Mutating a minibinder against a Campylobacter nucleotidyltransferase domain protein

Target, a nucleotidyltransferase domain-containing protein from Campylobacter: MATKNEILTLLKTIKQDYQNFGLSKIGLIGSYAKGTYKENSDIDIIFDVTDELDELSKSDDKCALAYLDMMCDIKNRVELKFNKSVDVVDTGGLQPLRVRELFVKDAIYA

Starting binder, 77 residues: HVSSEEVEEVVSIVQRLYERLIELGELGPFTKELMKNALRRAKKFTEENYEVFVNKMGEEEVRAFMRLIDELLEVLQ

A model of the two together, with the target as the first chain:
């Protein structure tokens, strides 16, 4: 069974791999963040990006595809290592700020 | 001035967006927005250069491509 700390260790490596592209935060929410996970629990990953990557990915096709490729790579690497279903969700579109804060309040970042 | 290679690039972008949508499954609102923006750009480009697309792909195929874009936009709402 995957543990919270094992997952965070991989996410730290992923953060380092994409830091120059603009991945600024990556972490856990849901059952793994709360410590309520079970053997059949999905892994719920959230991330945020720099403002520069945020803006460019909305307007440039190559950047948009690279952004999506990063999301797929995160999903695949975590799924393959832990043999569990993984959801990857960006927090960049959460508005207003108060809603974003409530969504991420229990997040544990790598 | 719009080349055959540019038509192929736009078709490739839409195909790759579709593949990523299938692979990722659940999407947040920002990811949906960047995908919708890319699809809207592809749609506008195709509409503005319709005859070039028809010459490259055939009219039936261009209509199917435009339907795919519209279906993807609807899924991403």
């Amino acid at each position: 069974m995957a543990t919270k700390n094992e997952i965070l260790t991989l996410l730290k490596t992923i953060k380092q791999d994409y830091q120059n592209f603009g991945l600024s935060k990556i972490g856990l929410i849901g059952s793994y963040a709360k410590g309520t996970y079970k053997e059949n629990s999905d892994i719920d990953i959230i991330f945020d990006v720099t403002d520069e990557l945020d803006e460019l990915s909305k307007s440039d096709d190559k950047c948009a595809l690279a952004y999506l490729d990063m999301m797929c790579d995160i999903k695949n690497r975590v799924e393959l290592k832990f043999n569990k279903s993984v959801d990857v969700v960006d927090t960049g579109g959460l508005q207003p700020l108060r809603v974003r804060e409530l969504f991420v309040k229990d997040a544990i970042y790598a | 001035h719009v080349s055959s290679e540019e038509v192929e690039e736009v078709v490739s972008i839409v195909q790759r967006l579709y593949e990523r949508l299938i692979e990722l499954g659940e999407l947040g609102p920002f990811t949906k927005e960047l995908m919708k923006n890319a699809l809207r750009r592809a749609k506008k480009f195709t509409e503005e250069n319709y005859e070039v697309f028809v010459n490259k792909m055939g009219e039936e195929e261009v209509r199917a491509f435009m339907r795919l874009i519209d279906e993807l936009l609807e899924v991403l709402q």

The site is a helical stretch of the target, from D54 to N76, and the neighbouring strand and loop around D90. The binder meets it with helices 1 and 2, which a short loop connects. All structures and outcomes here are computed, so each verdict on binding is a prediction, not a measurement. Each step mutates the reference, the best binder so far, and is compared with it.

1. F30→R changes a residue early in binder helix 2, where the ring lies against target D54, K58, Y67, D90 and G92. The mutation is predicted to strengthen binding. Arginine forms salt bridges with target D48 and D54 while packing against V49, D90 and G92, and binder E33 picks up a salt bridge to target K58. A positive charge probably suits this cluster of aspartates better than a neutral ring does. R30 is carried forward in the new reference.

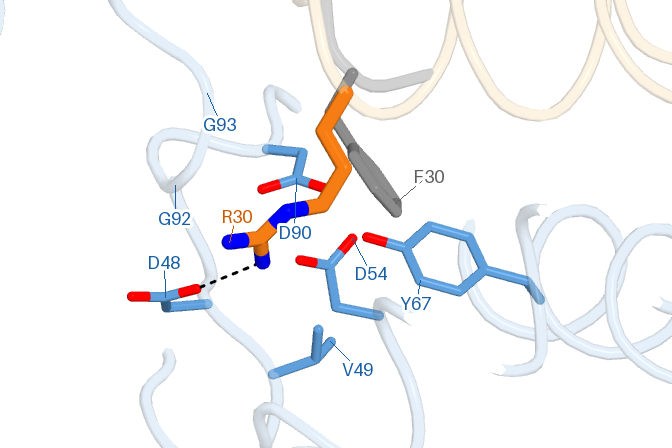
F30→R near target D48, V49, D54 and D90, with the old side chain gray, the new one orange and target residues blue. These views use one predicted model apiece and draw its polar contacts as dashes; the text goes by what most predictions agree on, which may be fewer bonds.

2. L17→R replaces a helix 1 leucine that rests on target L65. This is predicted to impair binding severely, and the reference stands. The model cannot place the variant reliably, so its contacts are unknown. The likely trouble is a long, charged side chain in a hydrophobic spot.

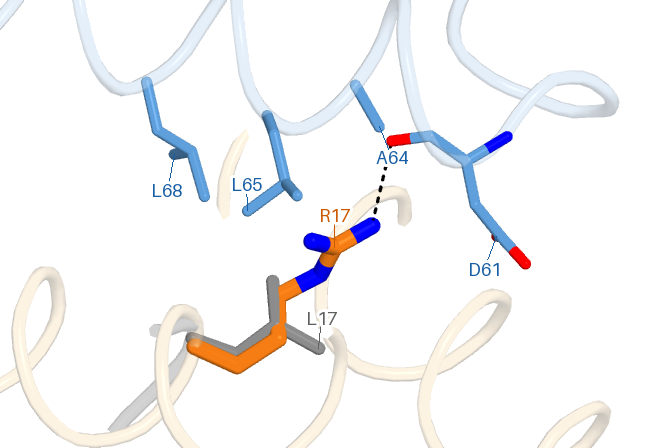
L17→R beside target D61, A64, L65 and L68.

3. E23→L alters a helix 1 glutamate that lies against target C72 and hydrogen bonds to N76. The swap is predicted to be tolerated, with no gain, and is not kept. Leucine still touches C72, but the N76 bond goes, as does the salt bridge from binder E33 to target K58. Neither seems essential.

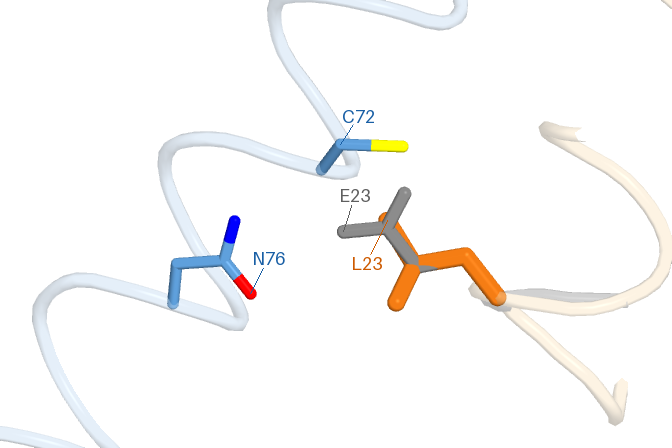
E23→L with target C72 and N76.

4. R16→K shortens a basic helix 1 residue that, in the reference, touches target L65 and pairs with D69. Predicted binding is about the same, so arginine stays. Lysine keeps the L65 contact without the salt bridge, which suggests that the charge pair adds little.

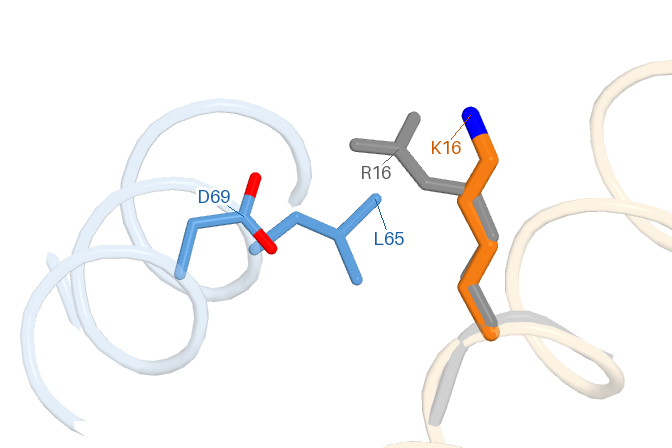
R16→K with target L65 and D69.

5. I13→L, E33→K and M35→L come together. I13 in helix 1 sits against target D61, while in helix 2 E33 pairs with target K58 and M35 touches L68. The set is predicted to be tolerated and is not adopted. Each new side chain retains its neighbour, although K33 cannot form the salt bridge. Binder R16 loses its pairing with target D69, and R30 gains a hydrogen bond to Y67. The two conservative swaps plausibly preserve the packing, and the charge at position 33 again looks dispensable.

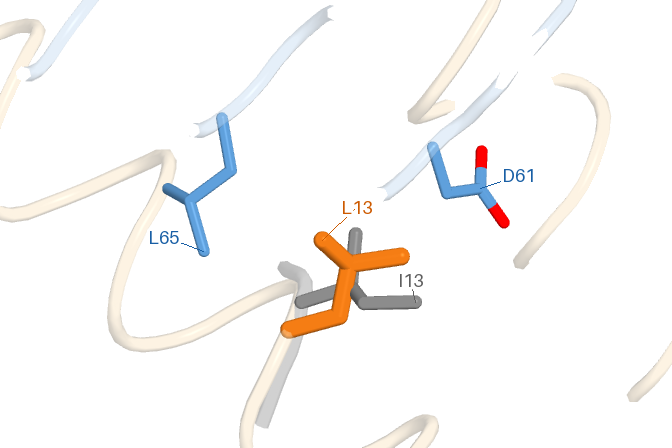
I13→L with target D61 and L65.

6. R41→S cuts back a helix 2 arginine that hydrogen bonds to the backbone of target K58, lies along S59 and forms a salt bridge with D61. Serine is predicted to weaken binding sharply and is discarded. It only grazes D61, and a new salt bridge between binder E9 and target K62 does not compensate. It appears too short to reach the arginine's partners, and it has no charge to offer D61.

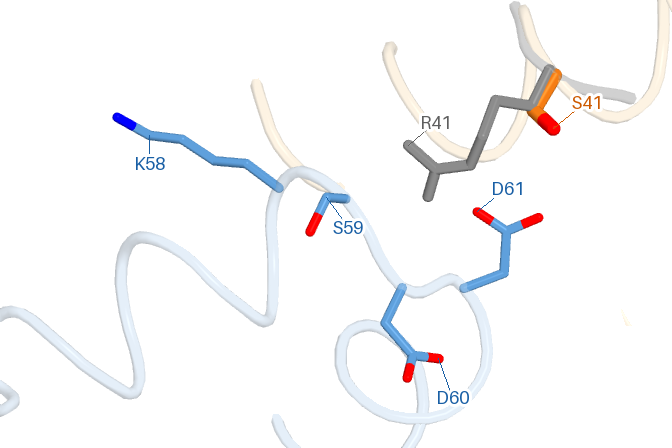
R41→S with target K58, S59, D60 and D61.

7. L24→I, G28→R and A38→Y span helix 1, the loop and helix 2. L24 lies against target M71 and C72, G28 just brushes V89 and D90, and A38 is in faint contact with D61. Together they are predicted to be highly damaging, and none is kept. No dependable bound arrangement emerges. Large side chains in place of glycine and alanine could crowd the interface, but the three effects cannot be separated.

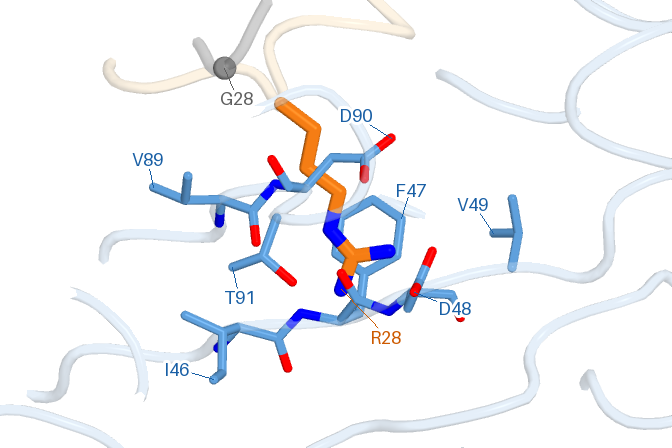
G28→R, overlaid on the reference pose, near target D48, V49, V89 and D90.

8. I13→T, L27→D and L34→Q make three hydrophobic residues polar. I13 contacts target D61, L27 in the loop grazes M71, and L34 in helix 2 nestles among S57, K58, A64, Y67 and L68. The combination is predicted to diminish binding greatly, leaving the reference in place. T13 makes only slight contact, and D27 lies against target V88. Q34 hydrogen bonds to S57 and still touches Y67, but gives up K58, A64 and L68. That lost packing is a plausible cause, though the other mutations may share the blame.

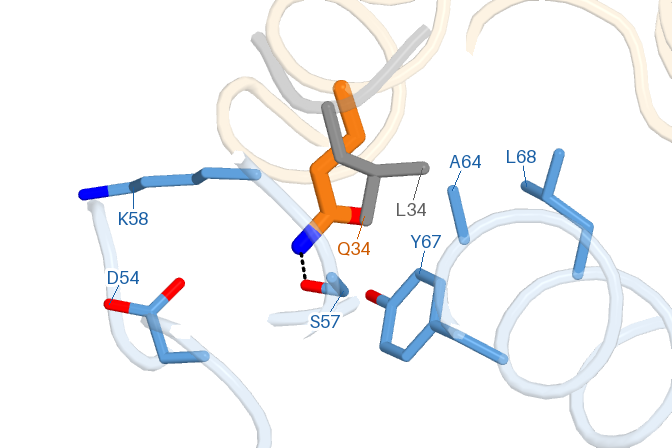
L34→Q among target S57, K58, A64, Y67 and L68.

9. R16→Q removes the charge from the residue that touches target L65 and pairs with D69. The change is predicted to be neutral and is not carried forward. Glutamine holds on to L65, while the D69 salt bridge disappears along with the contact between binder E33 and target K58. As with lysine, the pairing with D69 seems optional.

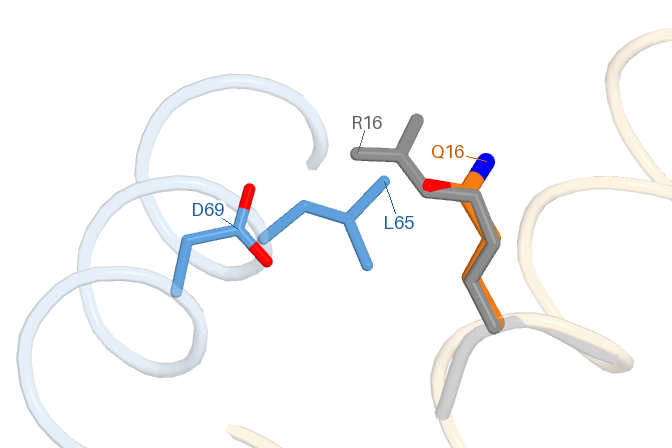
R16→Q with target L65 and D69.

10. E23→A trims away most of the side chain that contacts target C72 and N76. Alanine is predicted to be tolerated, and the reference is unchanged. It only skims C72 and K75, so even the packing at this position seems to contribute little.

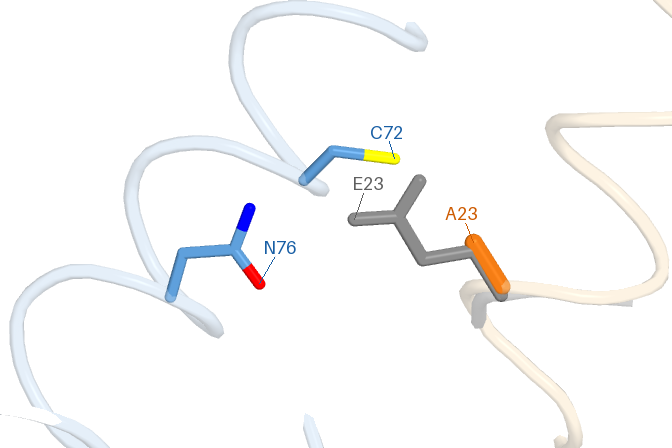
E23→A with target C72 and N76.

11. R41→H puts a ring in place of the arginine that engages target K58, S59 and D61. Histidine is predicted to impair binding and is dropped. It packs against D61 and hydrogen bonds to it, but the salt bridge and the K58 and S59 contacts are gone. Keeping some hold on D61 may explain why it costs less than serine. Both results point to a need for arginine's reach and charge.

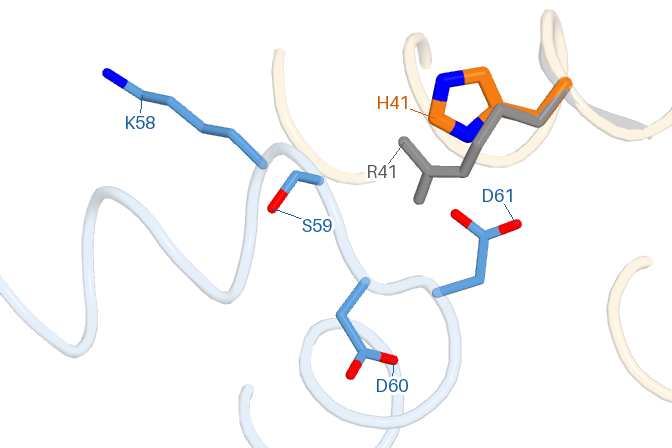
R41→H with target K58, S59, D60 and D61.

12. E23→V places a branched hydrophobic residue where glutamate meets target C72 and N76. Predicted binding is essentially unchanged, so E23 remains. Valine lies against C72 and K75, and binder R20 now reaches C72 too. With leucine, alanine and valine all accepted, the position looks permissive.

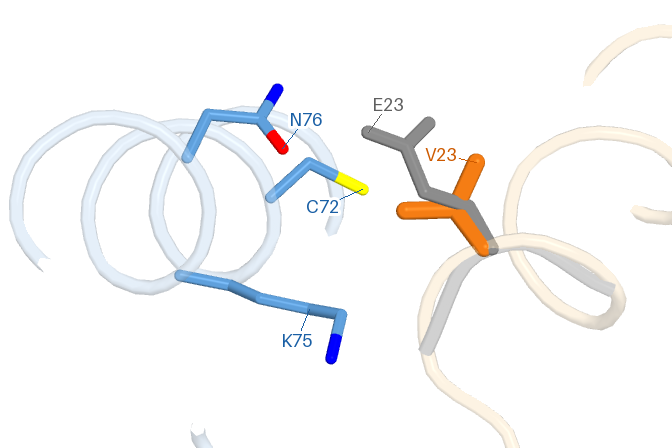
E23→V with target C72, K75 and N76.

13. E26→Y changes a loop glutamate that has only a glancing contact with target V88. The mutation is predicted to be tolerated without advantage and is not retained. Tyrosine settles against target V89. There appears to be room for a large side chain, but this contact brings no evident benefit.

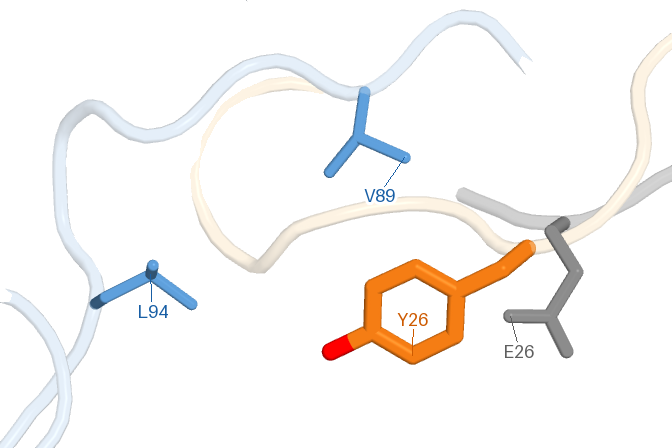
E26→Y with target V89 and L94.

14. R20→G, G28→D and R30→L are combined. R20 in helix 1 lies on target L68 and pairs with D69, G28 skims V89 and D90, and R30 forms salt bridges with D48 and D54. The trio is predicted to weaken binding drastically and is rejected. The model finds no trustworthy position for the binder. Removing two arginines and adding an aspartate probably suits this acidic surface poorly, and glycine may also loosen helix 1, but no single cause is isolated.

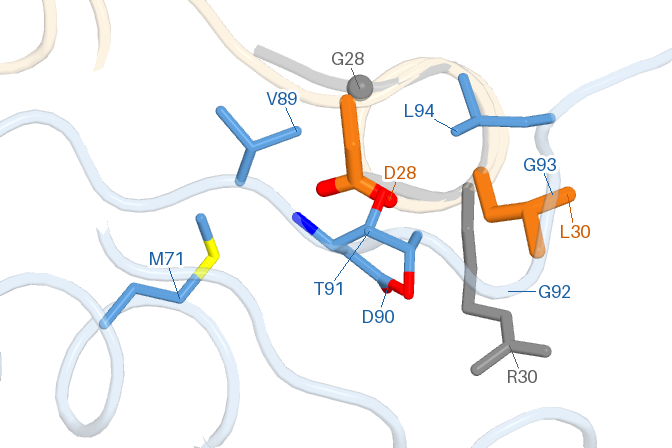
R30→L and G28→D, overlaid on the reference pose, near target M71, V89, D90 and G92.

15. R16→Q, L17→K and E23→Q all fall in helix 1. R16 and L17 both touch target L65, R16 also pairs with D69, and E23 contacts C72 and N76. These are predicted to diminish binding strongly, and the reference holds. The binder shifts, with K17 pairing with target D69 and touching C72, R20 moving from L68 and D69 to N76 and E79, and neither glutamine making a lasting contact. L17→K is the leading suspect, since Q16 alone is tolerated, position 23 accepts varied residues, and arginine at 17 also fares badly.

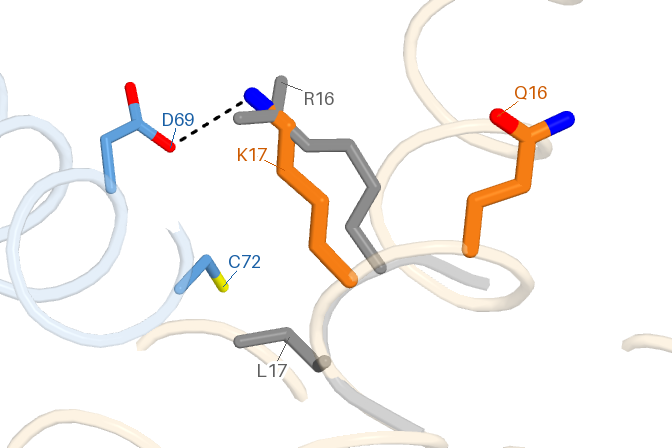
L17→K and R16→Q with target D69 and C72, the reference binder overlaid on the variant's pose.

16. T31→D introduces an acid in helix 2, where the reference threonine rests on target M71. It is predicted to be damaging, so threonine stays. Aspartate keeps the M71 contact and hydrogen bonds to Y67, but sits close to target D90, and binder P29 loses touch with target L94. Repulsion between the two aspartates probably outweighs the new bond.

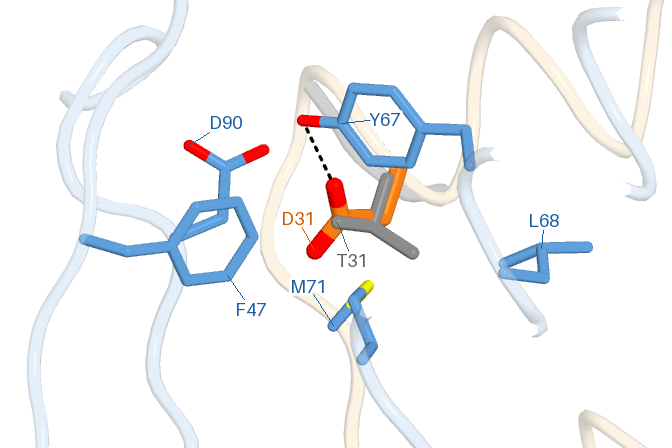
T31→D with target Y67, M71 and D90.

17. L24→S, E26→P and R30→E change the leucine on target M71 and C72, the loop residue grazing V88, and the arginine paired with D48 and D54. The variant is predicted to impair binding heavily and is set aside. Its placement is too uncertain to yield contacts. Glutamate would face a cluster of like charges, serine would give up hydrophobic packing, and proline could distort the loop. Any of these might be responsible.

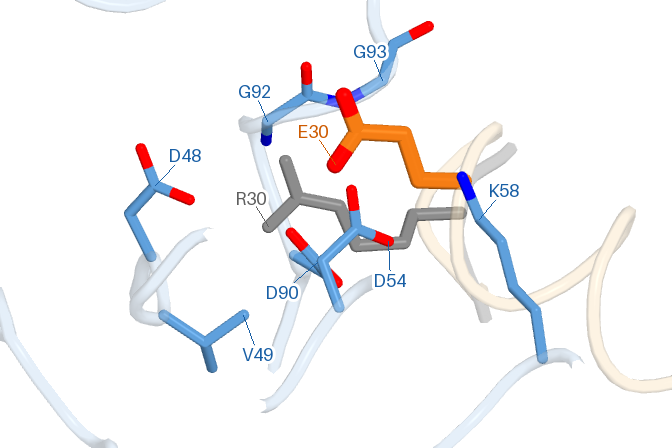
R30→E, overlaid on the reference pose, near target D48, D54, K58 and D90.

18. V10→N, E26→L and L34→I are made together. V10 in helix 1 has no persistent target contact, E26 brushes target V88, and L34 sits among S57, K58, A64, Y67 and L68. The set is predicted to boost binding and becomes the reference. N10 stays clear of the target, L26 packs against D87 and V89, and I34 keeps the leucine's neighbours except L68. Binder R30 adds a backbone hydrogen bond with target G92, and T31 bonds to Y67. The loop and the start of helix 2 may be better seated, but no one mutation can take the credit, particularly as tyrosine at 26 also reaches V89 without a gain.

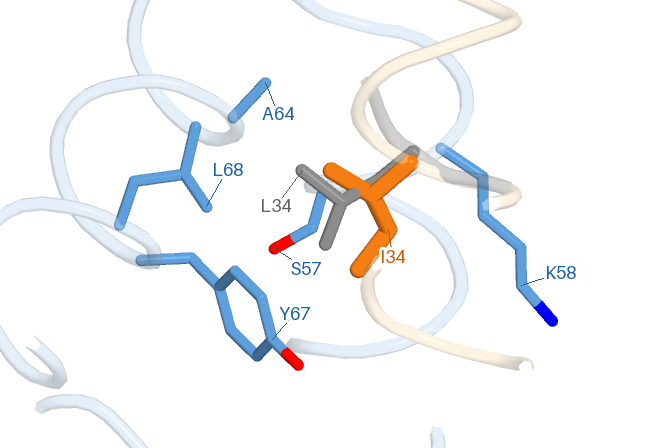
L34→I among target S57, K58, A64, Y67 and L68.

The best design carries V10→N, E26→L, F30→R and L34→I. It is predicted to bind far more strongly than the starting binder, and its interface is modelled with confidence.

Final binder: HVSSEEVEENVSIVQRLYERLIELGLLGPRTKEIMKNALRRAKKFTEENYEVFVNKMGEEEVRAFMRLIDELLEVLQ

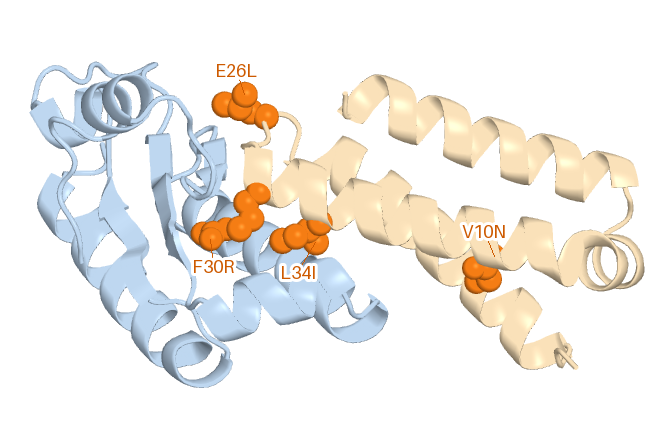
The final complex, with the target pale blue, the binder pale orange and the side chains that differ from the start as orange spheres.

For this target, the predictions favor a hydrophobic centre flanked by arginines. Binder position 30 wants arginine facing target D48, D54 and D90, and position 41 wants another to reach D61 and the K58 backbone. Between them, position 17 favors leucine against target L65. Aliphatic residues at 34, beside target A64 and Y67, and at 24, on M71 and C72, also look worth keeping, as does R20 by L68 and D69, though these are only ever changed in combination. Positions 16 and 23 are flexible, as 33 appears to be, and 26 has room for a hydrophobic residue against target V89.

The predictions argue against a positive charge at binder position 17, a shorter side chain at 41 and an acid at 31 beside target D90. With less certainty, they also disfavor an acid at 30, polar residues at 24 and 34, and larger replacements for G28 and A38.